Nanobody edits against a bacterial DUF2200 domain-containing protein

The surface that this nanobody covered on its target, a bacterial DUF2200 domain-containing protein, was made of helices and their neighbouring loops. It included nonpolar side chains alongside charged ones, among them several lysines.

Target sequence: MIEHKIFTMNFANIYSLYIKKITKKGRTIDELHDLIYWLTGFDGASLDEILKKQVSFRDFFHIAPALNPERHKIKGSICGIKIESISDPLMKEIRYLDKIVDDLAKGKTLERIKTRL

Starting nanobody (VHH, 125 residues): EVQLVESGGGLVQPGGSLRLSCAASGFTSDERVTAWFRQAPGKEREGVSGIDTNSGSTYYADSVKGRFTISSDNAKNTVYLQMNSLRPEDTAVYYCARRDDLGNLLTYPFAADYWGKGTLVTVSS

Modelled complex:
């Protein structure tokens, strides 16, 4: 019921955390970008611009050009809670992104992540 | 190899005490922040307490202030959570998490670089 402090966090800092997570597991920044583009409709130029503007996590999703309807197929647990049980729409969007980053870090192929096979 | 191992969980009556330990191996002494999280069934994992082992700065969630004390033994690379005046609502799996830089670890648990596997604390009469 409370507004989560994550909503106002600077997305550029979160992006840096994502890079750290996936590169520790031998994954590439290009793979991370491919997933971000797939989920949000950003491209290289528009993502770069949003990072420079240091927008909040809330504004990142608000500005996203085309949130992928396939994101609703993203299931499973992240940080100890099932994504399908989340009621707050913005928290759910954040956990979709967290989940695909976690999947990448755990060694799943981009195809498996996008198709949920 | 980097590992975090929690211990000290168990069954305790309301008003009782437990001391949890988070033993770290494979880390350097430069790593700064260790935090305890807990997760009750059906709830999100929530931050309980944290310590910057270099500065000694500590943080507590409002629900545990005055009852829980976090401390560190840097020579043993171990962080402790002393839990006093335990209540049934403290029942949860307790996890330690560690990060090698200052961040909003308690605010954004996905920011943690390393997690332990958890230790169960049950407070029941």
């Amino acid at each position: 019921m409370i507004e989560h402090k994550i909503f106002t966090m600077n997305f550029a800092n979160i992006y840096s955390l994502y890079i750290k997570k996936i590169t520790k597991k031998g994954r590439t920044i290009d793979e991370l970008h491919d997933l971000i583009y797939w989920l949000t409709g950003f491209d290289g130029a528009s993502l770069d611009e949003i990072l420079k503007k240091q927008v909040s996590f809330r504004d990142f999703f608000h500005i996203a050009p085309a949130l992928n309807p396939e994101r609703h197929k993203i299931k499973g647990s992240i940080c100890g809670i099932k994504i399908e049980s989340i009621s707050d729409p913005l928290m759910k969007e954040i956990r979709y992104l967290d989940k695909i980053v976690d999947d990448l870090a755990k060694g799943k192929t981009l195809e498996r992540i996008k198709t949920r096979l | 190899e980097v590992q975090l191992v929690e211990s000290g969980g168990g069954l305790v009556q309301p008003g009782g005490s437990l001391r949890l330990s988070c033993a770290a191996s494979g880390f350097t002494s430069d790593e700064r922040v260790t935090a305890w999280f807990r997760q009750a069934p059906g709830k999100e994992r929530e931050g309980v307490s944290g310590i910057d082992t270099n500065s000694g700065s500590t943080y507590y969630a409002d629900s545990v202030k005055g009852r829980f004390t976090i401390s560190s033994d840097n020579a043993k690379n171990t962080v402790y959570l002393q839990m006093n005046s335990l209540r049934p609502e403290d029942t949860a799996v307790y996890y330690c998490a560690r990060r090698d830089d200052l961040g909003n670890l308690l605010t954004y648990p996905f920011a943690a670089d390393y997690w332990g596997k958890g230790t169960l604390v049950t407070v029941s009469s």

All structures and outcomes here came from a model that predicts complexes and rates their interfaces, and none was checked by experiment. Residues are numbered sequentially along each chain, without an antibody numbering scheme. A script chose the edits and applied them to the best design so far, called the parent.

Trial 1 made F110V in CDR3, the binder's third variable loop, and scored below the starting design. Phe110 had rested against target Tyr18, Lys21, Ile78, Cys79, Asp98, Val101 and Asp102, with its backbone hydrogen-bonded to Lys21. With valine, the model could not place the binder reliably. A short, branched side chain probably could not span the surface that the ring had covered.

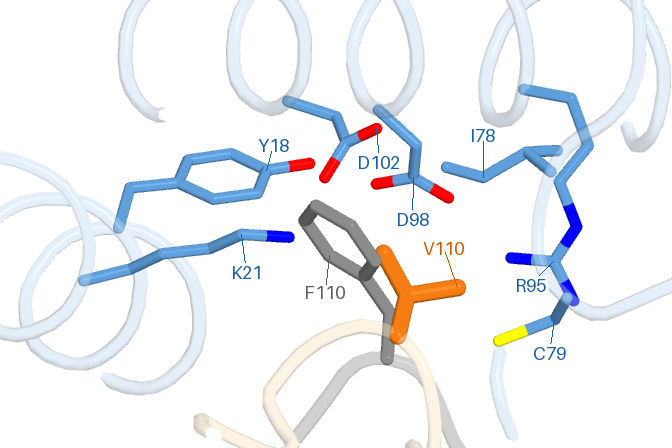
F110V, with the old side chain in gray, the new one in orange and target residues, including Tyr18, Lys21, Ile78 and Cys79, in blue. Only one of the repeated predictions is pictured each time, with dashes for its possible hydrogen bonds; the description keeps to bonds found in a majority of the models.

In trial 2, the CDR3 edit Y108K decreased predicted affinity. The binder's Tyr108 had lain among target Ile6, Met9, Ile14, Leu17 and Asp98, and had hydrogen-bonded to Tyr18 and Asp98. The variant gave no dependable complex. Lysine could in principle pair with the aspartate, but its charge and thin chain likely suited the mostly nonpolar surroundings poorly.

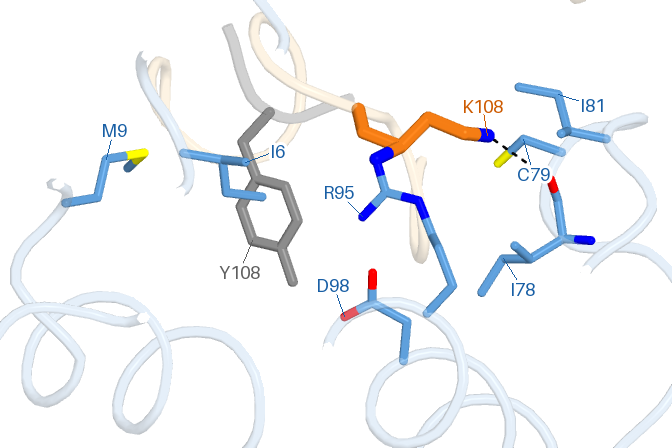
Y108K beside target Ile6, Met9, Arg95 and Asp98.

D100W, also in CDR3, was predicted to diminish binding in trial 3. It removed the salt bridge from binder Asp100 to target Lys20, and the binder's position became uncertain. Either the lost negative charge or the bulk of tryptophan could have been responsible.

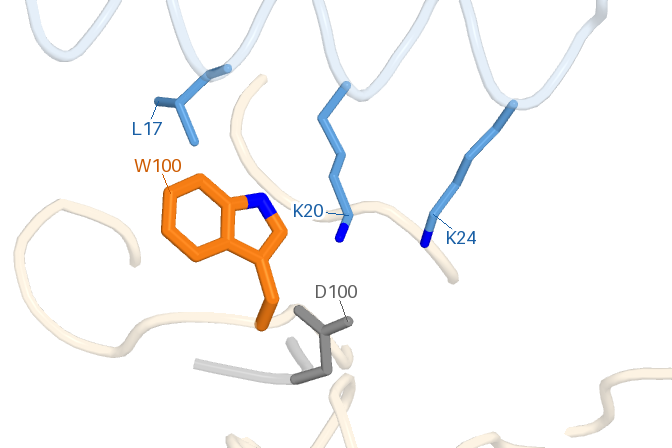
D100W with target Leu17, Lys20 and Lys24.

Trial 4 introduced Y108I, which left the design less likely to bind, by the model. Isoleucine is nonpolar, like the target's Ile6, Ile14 and Leu17 around the original tyrosine, but it is shorter and has no hydroxyl for hydrogen bonding. No trustworthy arrangement emerged, suggesting that hydrophobic character alone was not enough here.

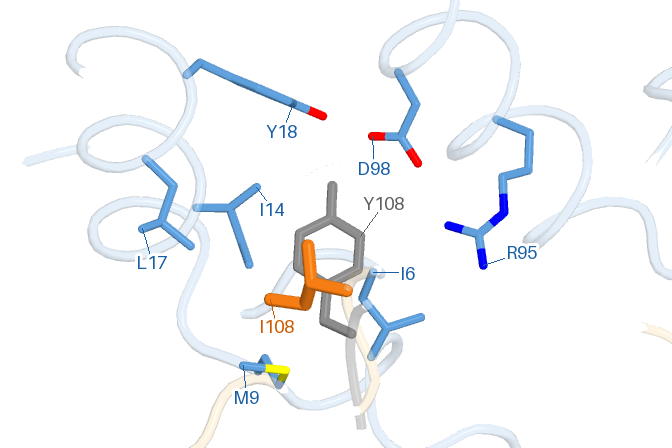
Y108I among target Ile6, Ile14, Leu17, Tyr18 and Asp98.

Y108L, in trial 5, scored below the parent. Leucine branches farther from the backbone than isoleucine, yet it too left the docking unresolved. This pointed away from branching as the problem and toward the loss of tyrosine's ring, its reach to target Asp98, or both.

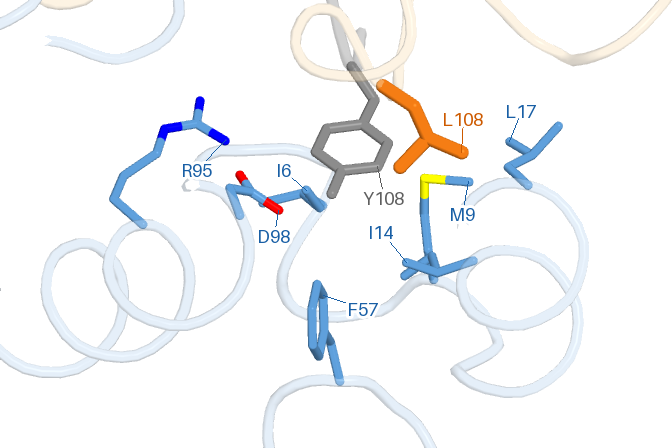
Y108L with target Ile6, Ile14, Phe57 and Asp98.

With F110M in trial 6, predicted affinity fell. Methionine is long and flexible, but the model found no convincing replacement for the packing of binder Phe110 against target Ile78, Cys79 and their neighbours. A flat, rigid ring may have fitted that surface better than a mobile chain.

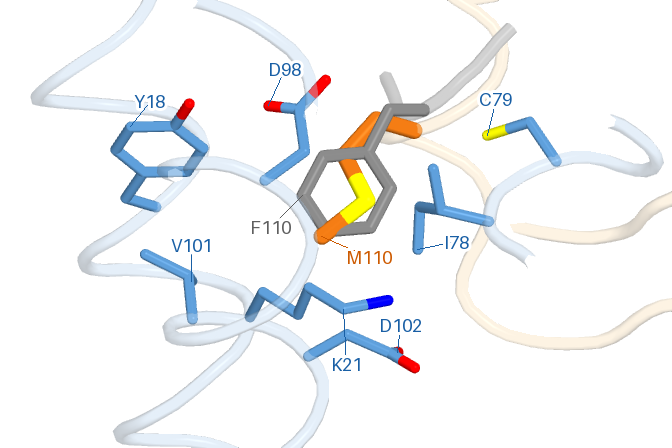
F110M near target Tyr18, Lys21, Ile78 and Cys79.

Trial 7 made the CDR3 edit N104E, which was predicted to boost binding and was carried forward in the new parent. Binder residue 104 touched target Met9 both as asparagine and as glutamate, so the contacts did not explain the gain. The added negative charge may have complemented the lysine-rich face of the target from a distance.

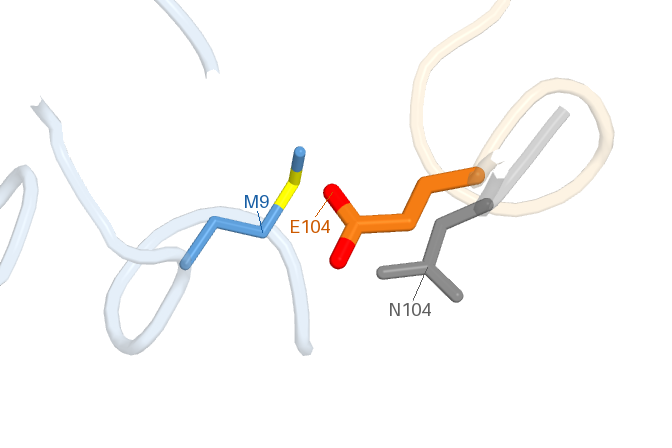
N104E next to target Met9.

In trial 8, D113S in CDR3 scored far below the new parent. The binder's Asp113 had formed a salt bridge with target Lys24, and with serine the model no longer settled on a binding mode. Serine presumably gave up the charge pairing without offering much packing surface in return.

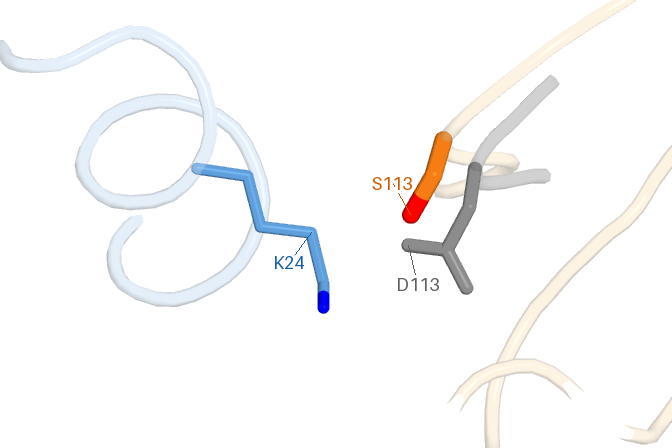
D113S with target Lys24.

F110L sharply decreased predicted affinity in trial 9. The parent's Phe110 still stretched from target Tyr18 and Lys21 to Ile78 and Cys79, whereas the leucine variant could not be positioned with confidence. Taken with valine and methionine, this suggested that the site preferred an aromatic ring to other nonpolar groups.

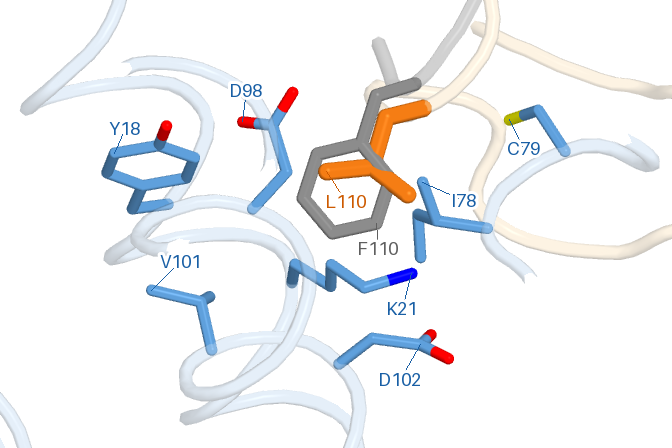
F110L beside target Tyr18, Lys21, Ile78 and Cys79.

Trial 10 combined E104K+F110I+D113T, and the model judged the result much less likely to bind. The edits reversed the charge next to target Met9, removed the ring from target Ile78 and Cys79, and took away the acid paired with target Lys24. The complex was too uncertain to read for new contacts. Each change was a plausible liability, but their shares could not be separated.

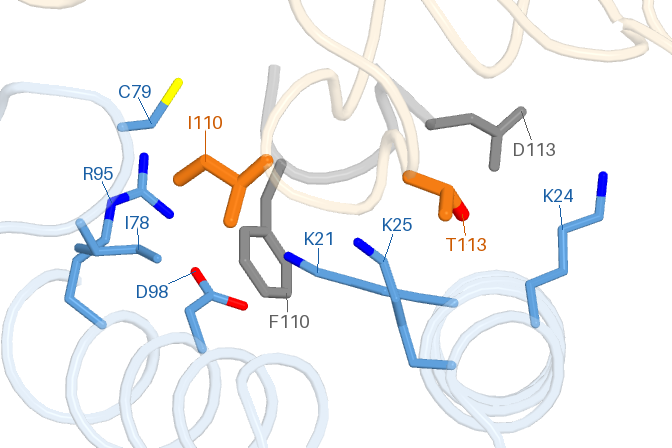
F110I+D113T with target Lys21, Lys24, Ile78 and Cys79.

Trial 11, R99D in CDR3, increased predicted affinity, and the edit joined N104E in the parent. Binder Arg99 had held a positive charge close to target Lys20, while Asp99 formed a salt bridge with target Lys24. Exchanging repulsion for attraction was the likely benefit. Elsewhere, the binder's framework Glu44 gained packing and a hydrogen bond with target His4, and binder Glu104 reached target Leu17. Binder Thr107 left target Lys5, and binder Tyr108 and Phe110 lost their contacts with target Tyr18, which therefore seemed dispensable.

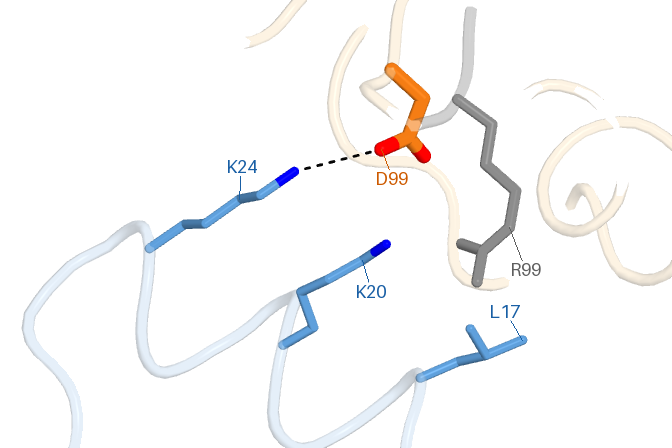
R99D with target Leu17, Lys20 and Lys24.

The CDR3 edit T107F was predicted to diminish binding greatly in trial 12. Binder Thr107 had only grazed target Met9, and phenylalanine made fuller contact with it. However, binder Glu44, Phe110 and Tyr114 lost their packing against target His4, Ile81 and Lys25, respectively. The larger side chain may have shifted the binder, gaining a local contact at the expense of the wider fit.

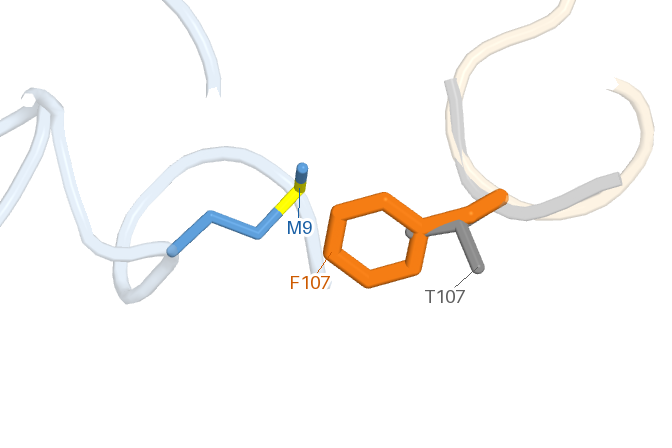
T107F beside target Met9.

Trial 13 brought together D101S+F110Y+D113I, all in CDR3, and the design scored far above the parent and replaced it. Binder Tyr110 kept the ring's packing against target Ile78, Cys79, Arg95 and Asp98, though not Ile81, and added a hydrogen bond to Arg95 and a backbone hydrogen bond to Lys21. Binder Asp113 had by then only been leaning on target Lys21, whereas Ile113 lay against Lys21, Lys24 and Lys25, probably using the hydrocarbon stems of those lysines. Binder Asp101 had been at the fringe of target Lys20, and Ser101 made no lasting contact.

In the same design, binder Asp99 moved its salt bridge from target Lys24 to Lys20. The binder's framework Gln39 gained a hydrogen bond to the backbone of target Cys79, and binder Tyr114 left target Lys25. The new hydrogen bonds and lysine packing were reasonable explanations, but no edit was tested alone, so the credit belonged to the set.

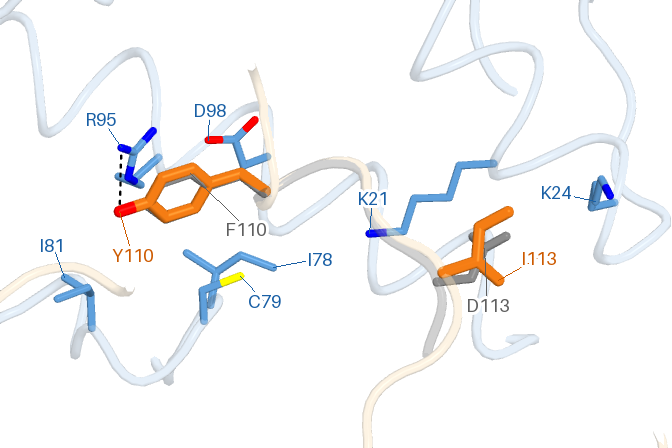
F110Y+D113I with target Lys21, Lys24, Ile78, Cys79 and Arg95.

In trial 14, Y110D caused a large drop in predicted affinity. The ring that had covered target Ile78 and Cys79 was gone, and no reliable complex remained. Although aspartate might have paired with target Arg95, it was probably too small for the site and could have been repelled by target Asp98.

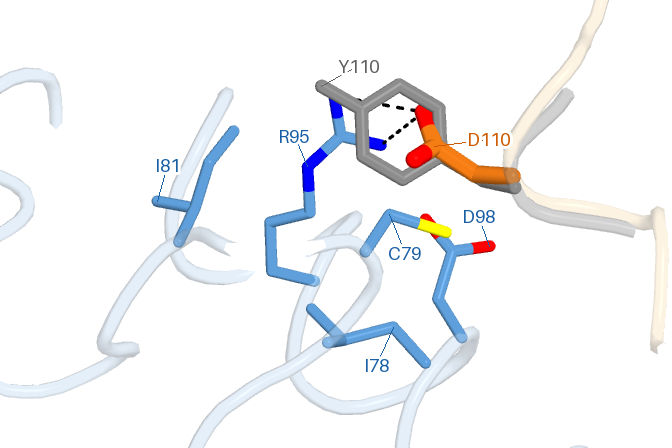
Y110D near target Ile78, Cys79, Arg95 and Asp98.

Trial 15 applied Y108I to the current parent and scored far below it. Here binder Tyr108 had been nestled against target Ile6, Ile14, Phe57 and Asp98, still hydrogen-bonded to the aspartate. Isoleucine again left the binder's placement in doubt, so the gains elsewhere had apparently not made this tyrosine replaceable.

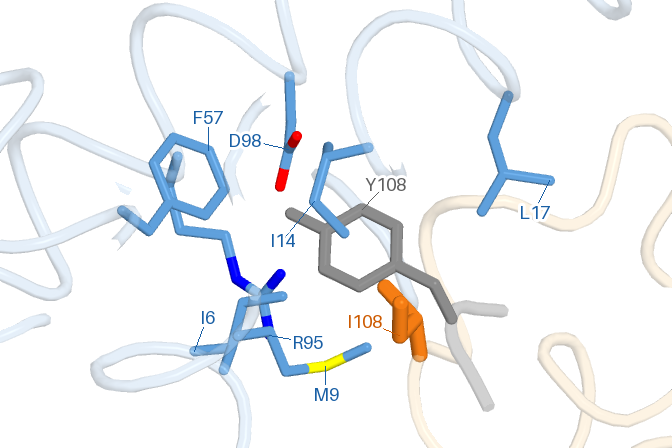
Y108I among target Ile6, Ile14, Phe57 and Asp98.

D100E left predicted affinity essentially unchanged in trial 16, and the parent was kept. Binder Asp100 had formed salt bridges with target Lys20 and Lys24, while Glu100 paired only with Lys24. Set beside the earlier tryptophan, this suggested that keeping an acid mattered more than its exact length, perhaps because lysines are flexible partners.

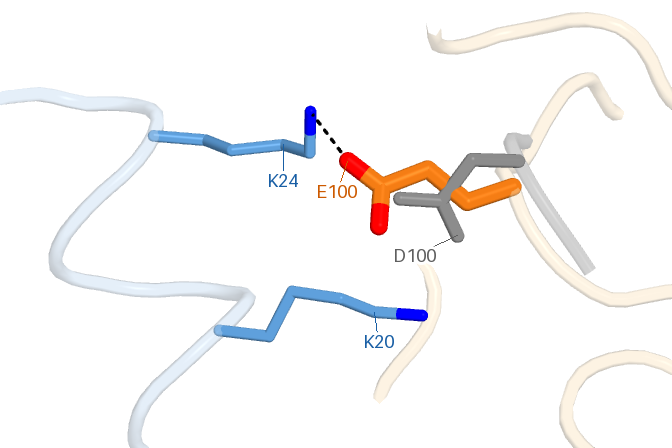
D100E with target Lys20 and Lys24.

Trial 17 made Y110R, and by the model the design was far less likely to bind. Binder Arg110 kept the backbone hydrogen bond to target Lys21 and the packing against Cys79, Arg95 and Asp98. It lost contact with target Ile78, however, and where tyrosine had hydrogen-bonded to target Arg95 it brought a like charge close. Binder Glu44 also parted from target His4. Repulsion and the missing ring probably both contributed.

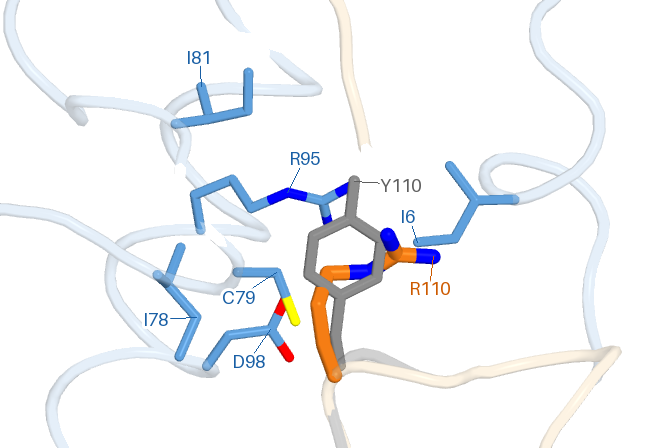
Y110R beside target Ile78, Cys79, Arg95 and Asp98.

The best design overall came from trial 13 and carried R99D+D101S+N104E+F110Y+D113I. It scored far above the starting nanobody, and its interface was predicted with confidence.

Final sequence: EVQLVESGGGLVQPGGSLRLSCAASGFTSDERVTAWFRQAPGKEREGVSGIDTNSGSTYYADSVKGRFTISSDNAKNTVYLQMNSLRPEDTAVYYCARDDSLGELLTYPYAAIYWGKGTLVTVSS

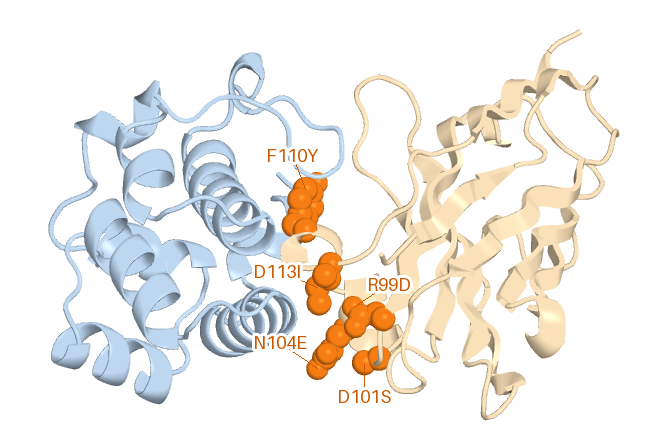
The whole final complex, with the target in pale blue, the binder in pale orange and the side chains that differ from the start as orange spheres.

Against this target, the predictions favored a CDR3 anchored by aromatic residues at binder positions 108 and 110. Tyr108 combined packing against target Ile6, Ile14 and Phe57 with a hydrogen bond to Asp98. Position 110 suited phenylalanine or tyrosine over target Ile78 and Cys79, and tyrosine also hydrogen-bonded to target Arg95. The backbone of binder residues 110 and 112 held target Lys21. The binder's framework added support that no trial edited, with Gln39, Arg45 and Trp115 at target Cys79, and Glu44 at target His4 and Arg95.

Around those anchors, the predictions favored acids facing the target's lysines. In the final model, binder Asp99, Asp100 and Glu104 paired with target Lys20, and binder Asp100 and Glu31 of CDR1 paired with target Lys24. Glutamate served about as well at position 100. Not every acid was needed, since the best design had serine at 101 and an isoleucine at 113 that packed along the lysines, both introduced together with Tyr110. The changes to avoid in the binder, by the model, were nonaromatic residues at 108 or 110, positive charge near target Lys20 or Arg95, bulky rings at 100 or 107, and a small polar residue such as serine at 113.